Engineer: The target is a DUF2283 domain-containing protein from a marine sediment metagenome: MIKHVEYDRKANAIYIYFSDKAVAHTKKLDDMRYIDYDSEDAIVGVELLRVNDAVITDNLPNRAEIERALANKGIRAYA
The starting antibody Fv, numbered sequentially along each chain, is: VH: EVQLVESGGGLVQPGGSLRLSCATSGYIDRLLLVHWVRQAPGKGLEWVASINELDDTTNYNQRFKGRFTISLDKSKRTAYLQMNSLRAEDTAVYYCASNYNIRDEYWGQGTLVTVSS VL: DIQMTQSPSSLSASVGDRVTITCRASQSLDDYLFISLHWYQQKPGKAPKVLISYVSYLKSGVPSRFSGSGSGTDFTLTISSLQPEDFATYYCQHSGKEPDTFGQGTKVEIK

Here is the predicted structure of the unmutated complex.
């Protein structure tokens, strides 16, 4: 369940919060997409970079939920 | 553990120049957005500049009118603030702050710059 | 430039008090569906620490007695029951449009 979405224009990045637990490890999908996990391997958050070009949601965990949260914030995602 | 260490502060005469450094410990193959923020003695916080590692975009507080330049040496993971044409009112503690991702923000301890005759 | 004005500039309070600090922007911070208004705590001799991002999102490790609210030009930081470690200076900051600006700060002192 998504708790919060942040968009930092200077960082050109979006962060999607799933929990407020500490990040224990991170999976890099590619140079623009990172998934943060807690020590129990539950998702903590997702970071999307270079988002002024495109927001790519392909292969993200909880993809449909993420796309809905972004759409509620007026952010269009690409596959 | 992420740590930021500012250096390069000191006493300089009006009209002089000084380069501050902000060294980061721990490499992150991710976002690096670095800010400089200053605080004059007994005063509040004032944002100076930022640089985004991913696209080298810089942003400046126009109050400094090109006297200050932020840069980043990606290989050393060190940001710089070049300060020229220094004035007495530039006397402050200069902090660097960094977002290794936009979730987490880290601050250094600050370095004191004193501009005085 | 957007100016941020905090009120009050200082206050004295006792442990257990409810404290409210306001921050007013010279123009609306409603930019799209994001409001880049943040709250920082600074103790003497220390660097600032972010408490709340985007108006109301409490950063990890920040006690739940801190809360934020607001929209448009008016924003509030509330400490529901002041603790000894909360005596500090608090700043609001916007980061949505250049330049980023901080409020002038609110010093919270022990009564």
């Amino acid at each position: 369940m998504i708790k919060h979405v942040e968009y930092d224009r200077k960082a050109n990045a979006i962060y999607i919060y799933f929990s407020d637990k500490a990040v224990a490890h991170t999976k890099k999908l590619d140079d623009m997409r990172y998934i943060d996990y807690d020590s129990e391997d539950a998702i903590v958050g997702v970071e999307l970079l270079r988002v002024n070009d495109a927001v790519i949601t392909d292969n993200l965990p909880n993809r449909a939920e993420i796309e809905r949260a972004l759409a509620n914030k007026g952010i269009r995602a690409y596959a | 553990e992420v740590q930021l260490v500012e250096s390069g502060g000191g006493l300089v005469q009006p009209g002089g120049s000084l380069r501050l450094s902000c060294a980061t410990s721990g490499y992150i193959d991710r976002l690096l957005l670095v800010h400089w923020v200053r605080q004059a003695p007994g005063k509040g916080l004032e944002w100076v500049a930022s640089i985004n590692e991913l696209d080298d975009t810089t942003n400046y507080n126009q109050r400094f009118k090109g006297r200050f330049t932020i840069s980043l040496d990606k290989s050393k993971r060190t940001a710089y603030l070049q300060m020229n044409s220094l004035r007495a009112e530039d006397t402050a503690v200069y902090y660097c702050a960094s977002n290794y991702n936009i979730r987490d923000e880290y601050w250094g301890q600050g370095t004191l710059v004193t501009v005085s005759s | 430039d957007i100016q941020m004005t905090q009120s009050p500039s200082s206050l004295s309070a006792s442990v257990g008090d409810r404290v409210t600090i306001t921050c007013r922007a010279s123009q609306s911070l409603d930019d799209y569906l994001f409001i880049s208004l943040h709250w920082y705590q600074q103790k003497p001799g220390k660097a600032p620490k972010v408490l709340i991002s985007y108006v109301s999102y409490l950063k990890s490790g920040v006690p739940s007695r801190f809360s934020g609210s607001g929209s448009g030009t008016d924003f509030t930081l509330t400490i529901s029951s002041l603790q000894p470690e909360d005596f500090a200076t608090y700043y609001c900051q916007h980061s949505g449009k250049e330049p980023d600006t901080f409020g002038q700060g609110t010093k919270v002192e022990i009564k």
Where is the site?

Analyst: It covers the target's strands around Glu6, Tyr15 and Glu47, the Arg9 to Ala11 loop, and helical Lys73. All structures and outcomes here are computational predictions, not assay results.

Engineer: What happens with light-chain Leu33 to Trp in CDR-L1 and Lys59 to Ser in CDR-L2?

Analyst: Predicted binding is much weaker. Trp still rests against target Lys73, but neighboring light-chain Phe34 loses Lys73 and Ile75, perhaps crowded by the larger ring. Ser also lacks Lys59's hydrogen bond to target Tyr17. The starting design remains the reference.

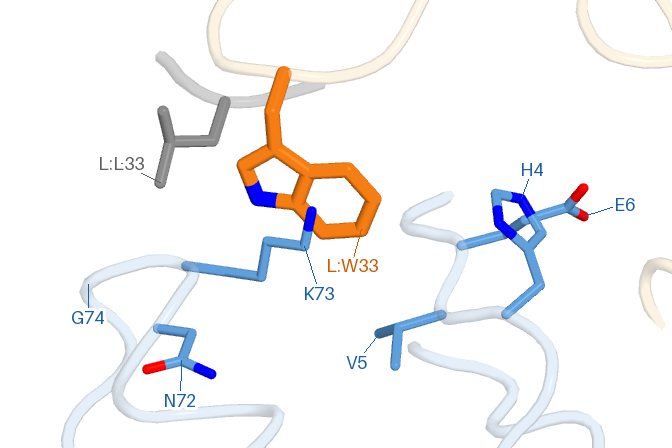
Light-chain Leu33 to Trp near target Lys73, with the old side chain gray, the new one orange and target residues blue. Each close-up shows one of several predicted models, with close polar atoms joined by dashes; the discussion ignores those that don't recur across predictions.

Engineer: And heavy-chain Leu31 to Thr in CDR-H1, with light-chain Tyr57 to Met in CDR-L2?

Analyst: Predicted affinity is lower. Thr gives up Leu31's faint contact with target Ala11 and Glu47. Met keeps target His4 and Tyr17, though a flexible chain may cover those rings less well than Tyr. Heavy-chain Arg103 also loses its hydrogen bond to target Tyr15.

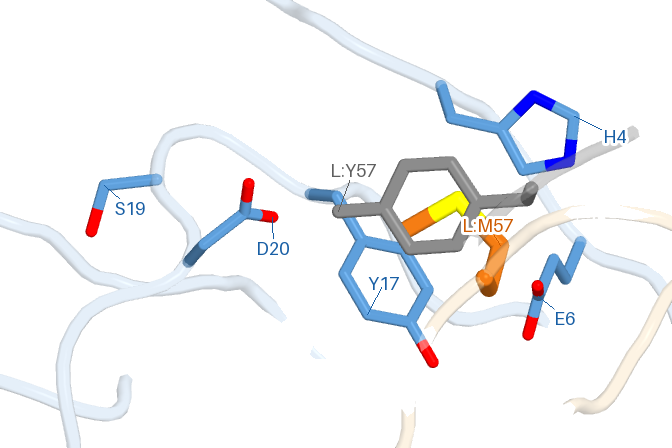
Light-chain Tyr57 to Met beside target His4 and Tyr17.

Engineer: How about heavy-chain Ile102 to Ala in CDR-H3, with light-chain Leu33 to Asn and, in CDR-L2, Tyr54 to Trp?

Analyst: That is a predicted loss. Ile102 lies across target Glu6, Asp8, Ala13, Ile14 and Tyr15; of these, Ala retains only Tyr15, probably leaving space unfilled. Asn adds a hydrogen bond to target Lys73's backbone, while Trp trades one to target Tyr7's backbone for one to Glu6.

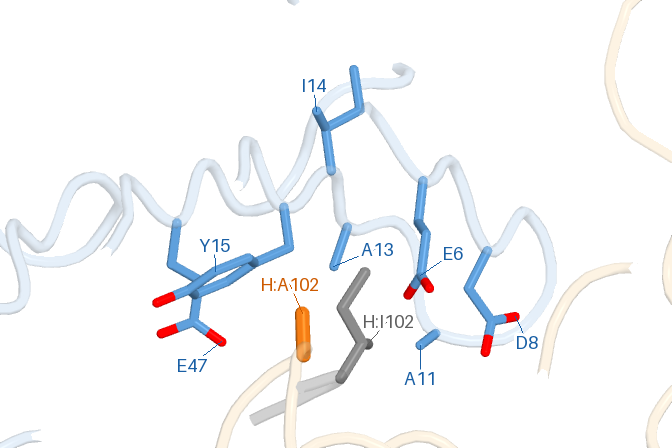
Heavy-chain Ile102 to Ala among target Ala13, Ile14 and Tyr15.

Engineer: What about heavy-chain Ile102 to Phe with light-chain Tyr54 to Arg?

Analyst: The pair is predicted to diminish binding sharply. Phe loses target Ile14, and adjacent heavy-chain Arg103 loses hydrogen bonds to target Tyr15 and Val44, so the ring may fit poorly. The new Arg drops the bond to target Tyr7 and forms no salt bridge with Glu6.

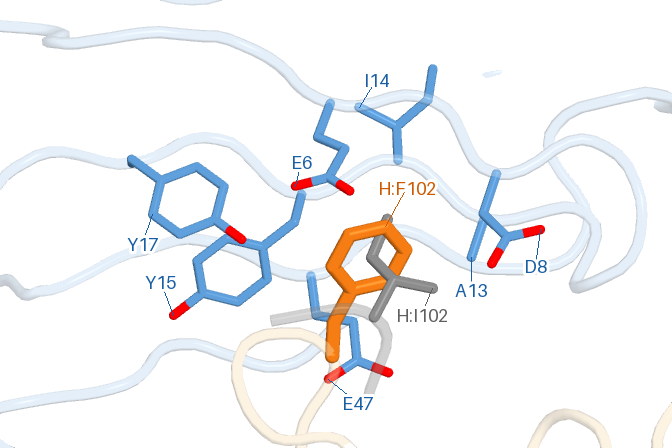
Heavy-chain Ile102 to Phe near target Ile14 and Tyr15.

Engineer: Take heavy-chain Leu33 to Asp in CDR-H1 and Arg103 to Asp in CDR-H3.

Analyst: The predicted loss is large, and the complex cannot be placed reliably. In the reference, Leu33 lies against target Lys10 and Ala11, while Arg103 lines Tyr15 and Tyr17 and hydrogen-bonds to the backbone of Ser19, Lys21 and Val44. Short, negative Asp plausibly replaces neither Leu's nonpolar surface nor Arg's reach and hydrogen-bond donors.

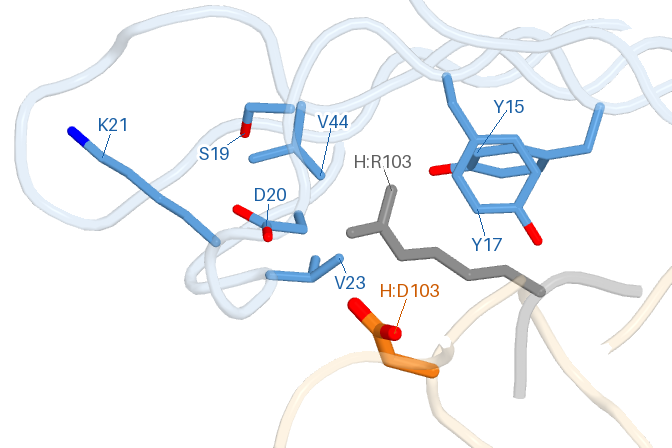
Heavy-chain Arg103 to Asp, overlaid on the reference pose, near target Tyr15, Ser19 and Lys21.

Engineer: What do heavy-chain Asn101 to Ser and Ile102 to Leu do in CDR-H3?

Analyst: Predicted binding is stronger, making this the reference. Leu keeps Ile's partners, including the backbone hydrogen bond to target Glu47, and Ser only grazes target Tyr15 and Glu47. Heavy-chain Arg30 gains a bond to target Thr26 as Arg103 loses Val44. A subtly better fit is possible, but the contacts don't settle it.

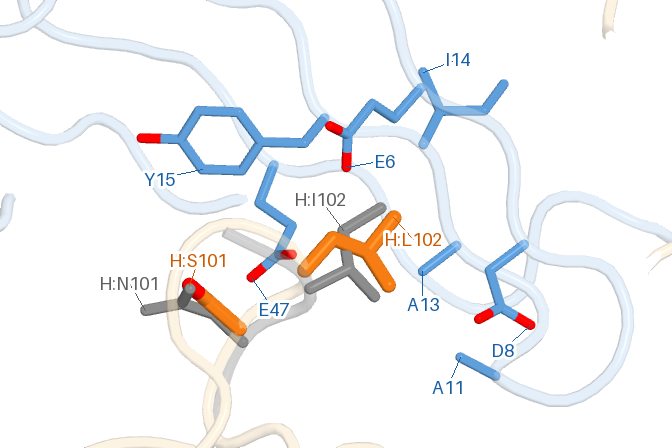
Heavy-chain Asn101 to Ser and Ile102 to Leu near target Tyr15 and Glu47.

Engineer: And heavy-chain Tyr100 to Met in CDR-H3, with light-chain Lys97 to Tyr and Pro99 to Thr in CDR-L3?

Analyst: A predicted gain, and all three enter the reference. Met sheds a marginal contact with target Glu47, while both light-chain positions newly engage the target: Tyr packs against Arg9, and Thr's backbone hydrogen-bonds to Lys10. Light-chain Ser95 and Gly96 also add bonds to Lys10. Removing a positive charge beside this basic loop may help, though no mutation is isolated.

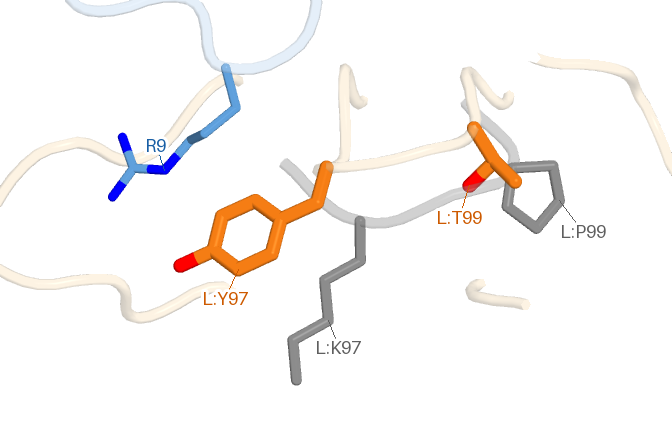
Light-chain Lys97 to Tyr and Pro99 to Thr, with target Arg9.

Engineer: How does heavy-chain Ser101 to Tyr fare with light-chain Asp31 to Ile and Phe34 to Tyr in CDR-L1?

Analyst: Predicted affinity is far lower. Light-chain Tyr34 loses Phe's contacts with target Glu6 and Ile75, suggesting that a hydroxyl suits this largely nonpolar patch poorly. Position 31 has no lasting contact either way. Tyr101 only brushes target Glu47, yet its bulk may shift nearby loops: heavy-chain Arg30 loses target Tyr34 and its salt bridge to Asp36.

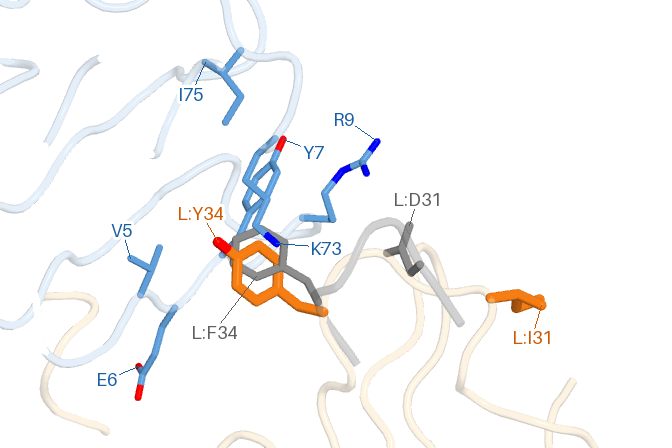
Light-chain Phe34 to Tyr and Asp31 to Ile near target Tyr7, Arg9 and Ile75.

Engineer: What of light-chain Ser95 to Lys and Glu98 to Tyr, both in CDR-L3?

Analyst: Predicted binding is essentially unchanged, so the reference stands. Lys exchanges Ser's hydrogen bond to target Lys10 for glancing contact with Asp8 and Lys10. Tyr, like Glu, hardly reaches Lys10.

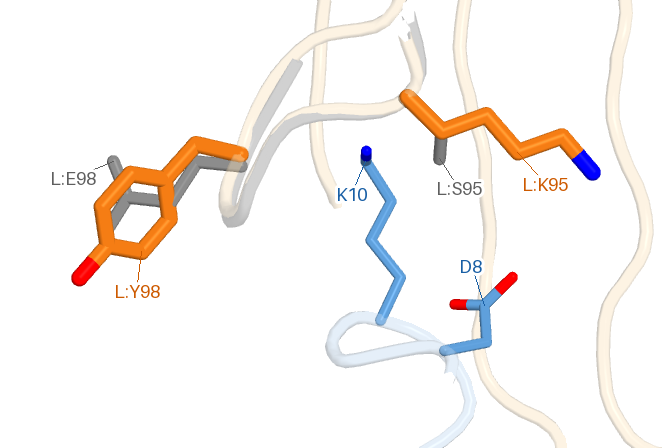
Light-chain Ser95 to Lys and Glu98 to Tyr near target Asp8 and Lys10.

Engineer: And heavy-chain Ser101 to Asp with light-chain Tyr54 to Phe?

Analyst: These are predicted to diminish binding. Asp brings negative charge close to target Glu47, which likely repels it. Phe, lacking Tyr's hydroxyl, loses the hydrogen bond to target Tyr7's backbone, and also loses contact with His4.

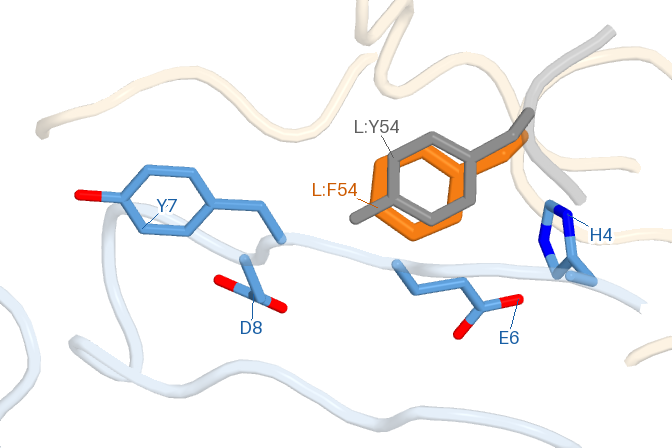
Light-chain Tyr54 to Phe beside target His4, Glu6 and Tyr7.

Engineer: What about heavy-chain Val34 to Thr in CDR-H1, with light-chain Ser95 to Lys?

Analyst: This combination is predicted to boost binding and becomes the reference. Lys again gives up the bond to target Lys10, but now forms a salt bridge with Asp8. Neither Val nor Thr steadily touches the target. Since Lys95 brings no predicted gain alongside Tyr98, its value may depend on context, or Thr34 may act indirectly.

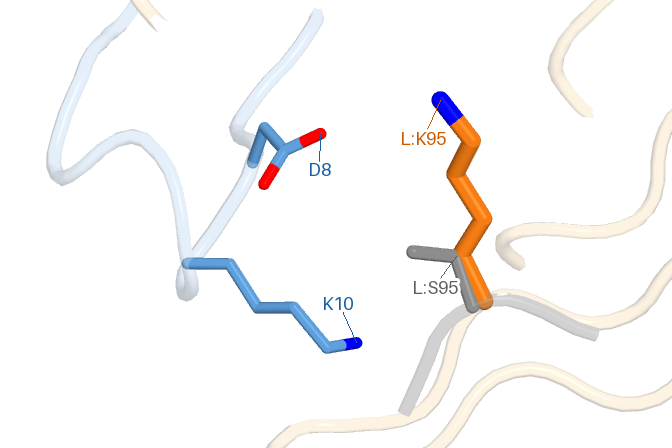
Light-chain Ser95 to Lys beside target Asp8 and Lys10.

Engineer: How do heavy-chain Leu32 to Phe in CDR-H1 and Leu102 to Ile compare?

Analyst: Predicted binding is weaker. Phe loses Leu32's nonpolar contact with target Leu49, and heavy-chain Asp29 loses its hydrogen bond to target Thr26. Ile keeps Leu102's partners, so the visible cost lies in CDR-H1, although Ile's branching could also matter.

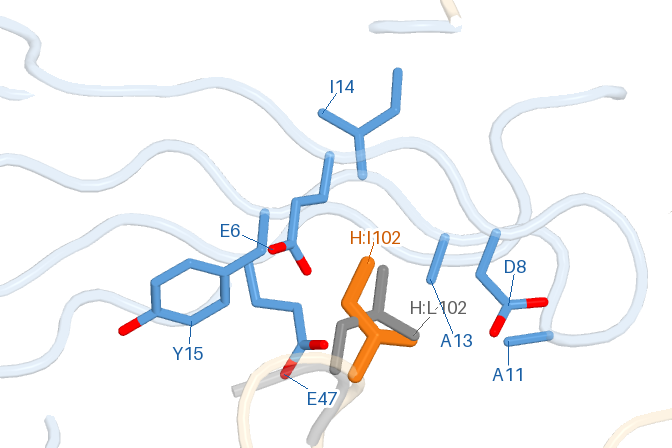
Heavy-chain Leu102 to Ile among target Ala13, Ile14 and Tyr15.

Engineer: And light-chain Ser53 to Thr in the framework, with Thr99 to Asn?

Analyst: Predicted affinity holds about level, and the reference stays. Thr preserves the hydroxyl and the hydrogen bond to target Glu6. Position 99 now only skims target Lys10 with either side chain.

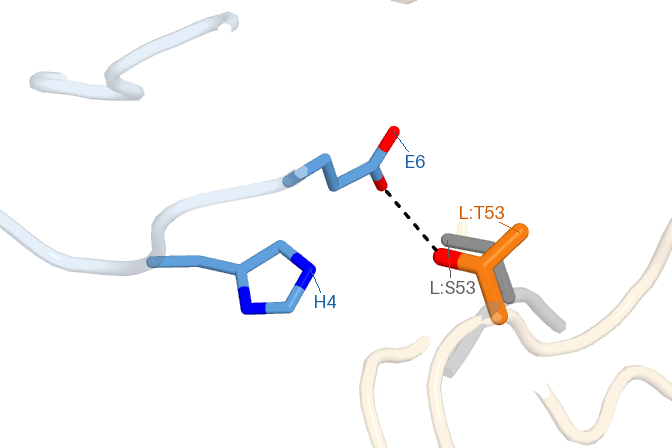
Light-chain Ser53 to Thr near target His4 and Glu6.

Engineer: What follows from heavy-chain Leu32 to Asp and Leu33 to Lys, with light-chain Tyr97 to Leu?

Analyst: A predicted loss. Asp abandons target Leu49 and sits near the like charge of Glu47. Leu97 still lies against target Arg9 but loses Tyr's hydrogen bond to it. Lys keeps target Lys10 and Ala11 and adds a salt bridge to Asp8, apparently too little to compensate.

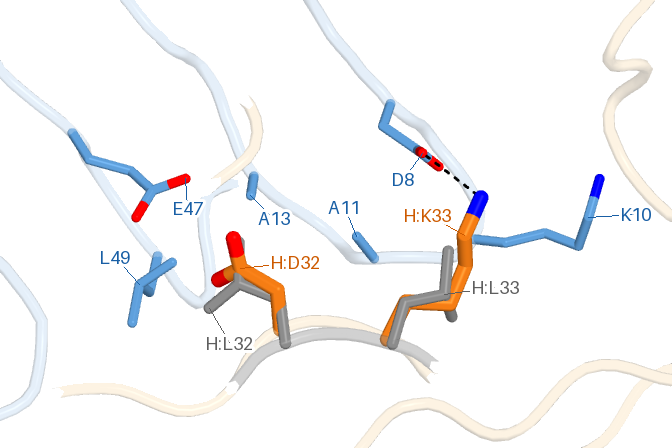
Heavy-chain Leu32 to Asp and Leu33 to Lys near target Asp8, Glu47 and Leu49.

Engineer: How about heavy-chain Asp29 to Glu in CDR-H1 and Arg103 to Leu?

Analyst: Predicted binding is far weaker. Leu still meets target Tyr15 and Tyr17, but loses Val23 and cannot donate Arg's hydrogen bonds to the Ser19 and Lys21 backbone. Glu touches target Thr26 without Asp's hydrogen bond. Both Arg103 replacements accompany large predicted losses, suggesting its polar tip matters.

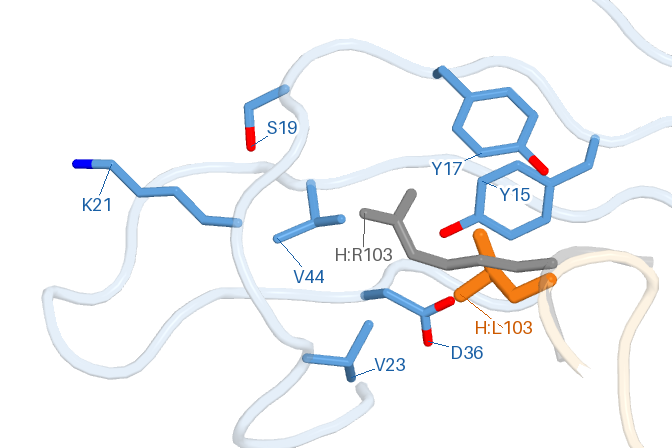
Heavy-chain Arg103 to Leu near target Tyr15, Tyr17, Ser19 and Lys21.

Engineer: And heavy-chain Leu102 to Val with light-chain Tyr97 to Val?

Analyst: Predicted affinity is about the same. Val102 keeps all of Leu's partners except target Ile14. Val97 still packs against target Arg9 without the hydrogen bond, which therefore seems dispensable, and light-chain Thr99 regains its backbone bond to target Lys10. The reference is retained.

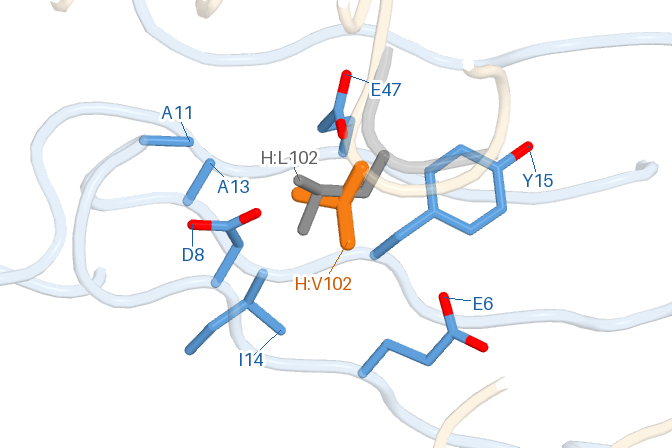
Heavy-chain Leu102 to Val near target Ala13, Ile14 and Tyr15.

Engineer: Which design is best overall?

Analyst: The reference from round eleven, with much stronger predicted binding than the start and a confidently modelled interface. It carries heavy-chain Thr34, Met100, Ser101 and Leu102, and light-chain Lys95, Tyr97 and Thr99: VH: EVQLVESGGGLVQPGGSLRLSCATSGYIDRLLLTHWVRQAPGKGLEWVASINELDDTTNYNQRFKGRFTISLDKSKRTAYLQMNSLRAEDTAVYYCASNMSLRDEYWGQGTLVTVSS VL: DIQMTQSPSSLSASVGDRVTITCRASQSLDDYLFISLHWYQQKPGKAPKVLISYVSYLKSGVPSRFSGSGSGTDFTLTISSLQPEDFATYYCQHKGYETDTFGQGTKVEIK

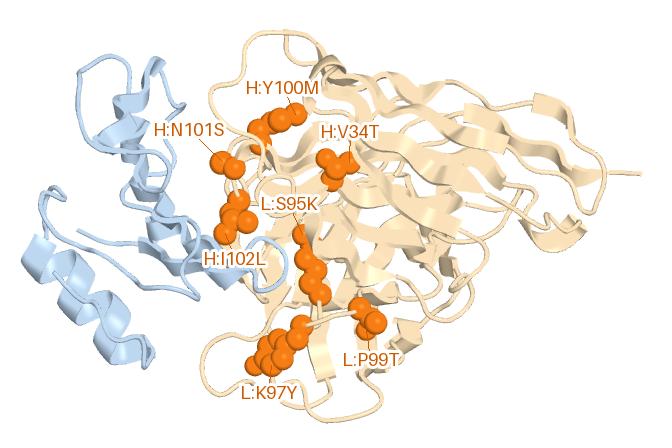
The final complex, with the target pale blue, the binder pale orange and side chains that differ from the start as orange spheres.

Engineer: What does this target want from a binder?

Analyst: Mutations come in groups, so single-position preferences are inferences. On the heavy chain, the predictions favor a medium aliphatic residue at 102 over target Ala13 and Tyr15, Arg103 reaching the backbone of Ser19 and Lys21, and a small, neutral residue at 101. Around these, Leu32 covers target Leu49, Leu33 meets Lys10 and Ala11, and Arg30 pairs with Asp36 and Glu47.

On the light chain, they favor Phe34 against target Tyr7 and Ile75, a hydroxyl at 53 for Glu6, Tyr54 for Tyr7's backbone, and Tyr57 and Lys59 beside Tyr17. In CDR-L3, they favor uncharged packing from position 97 on target Arg9, Asp100 paired with Lys10 and, in the right context, Lys95 paired with Asp8.

They disfavor acidic side chains near target Glu47, Ala or Phe at heavy-chain 102, extra bulk at light-chain 33 and 34, and removing the hydrogen-bond donors of heavy-chain Arg103 or light-chain Tyr54.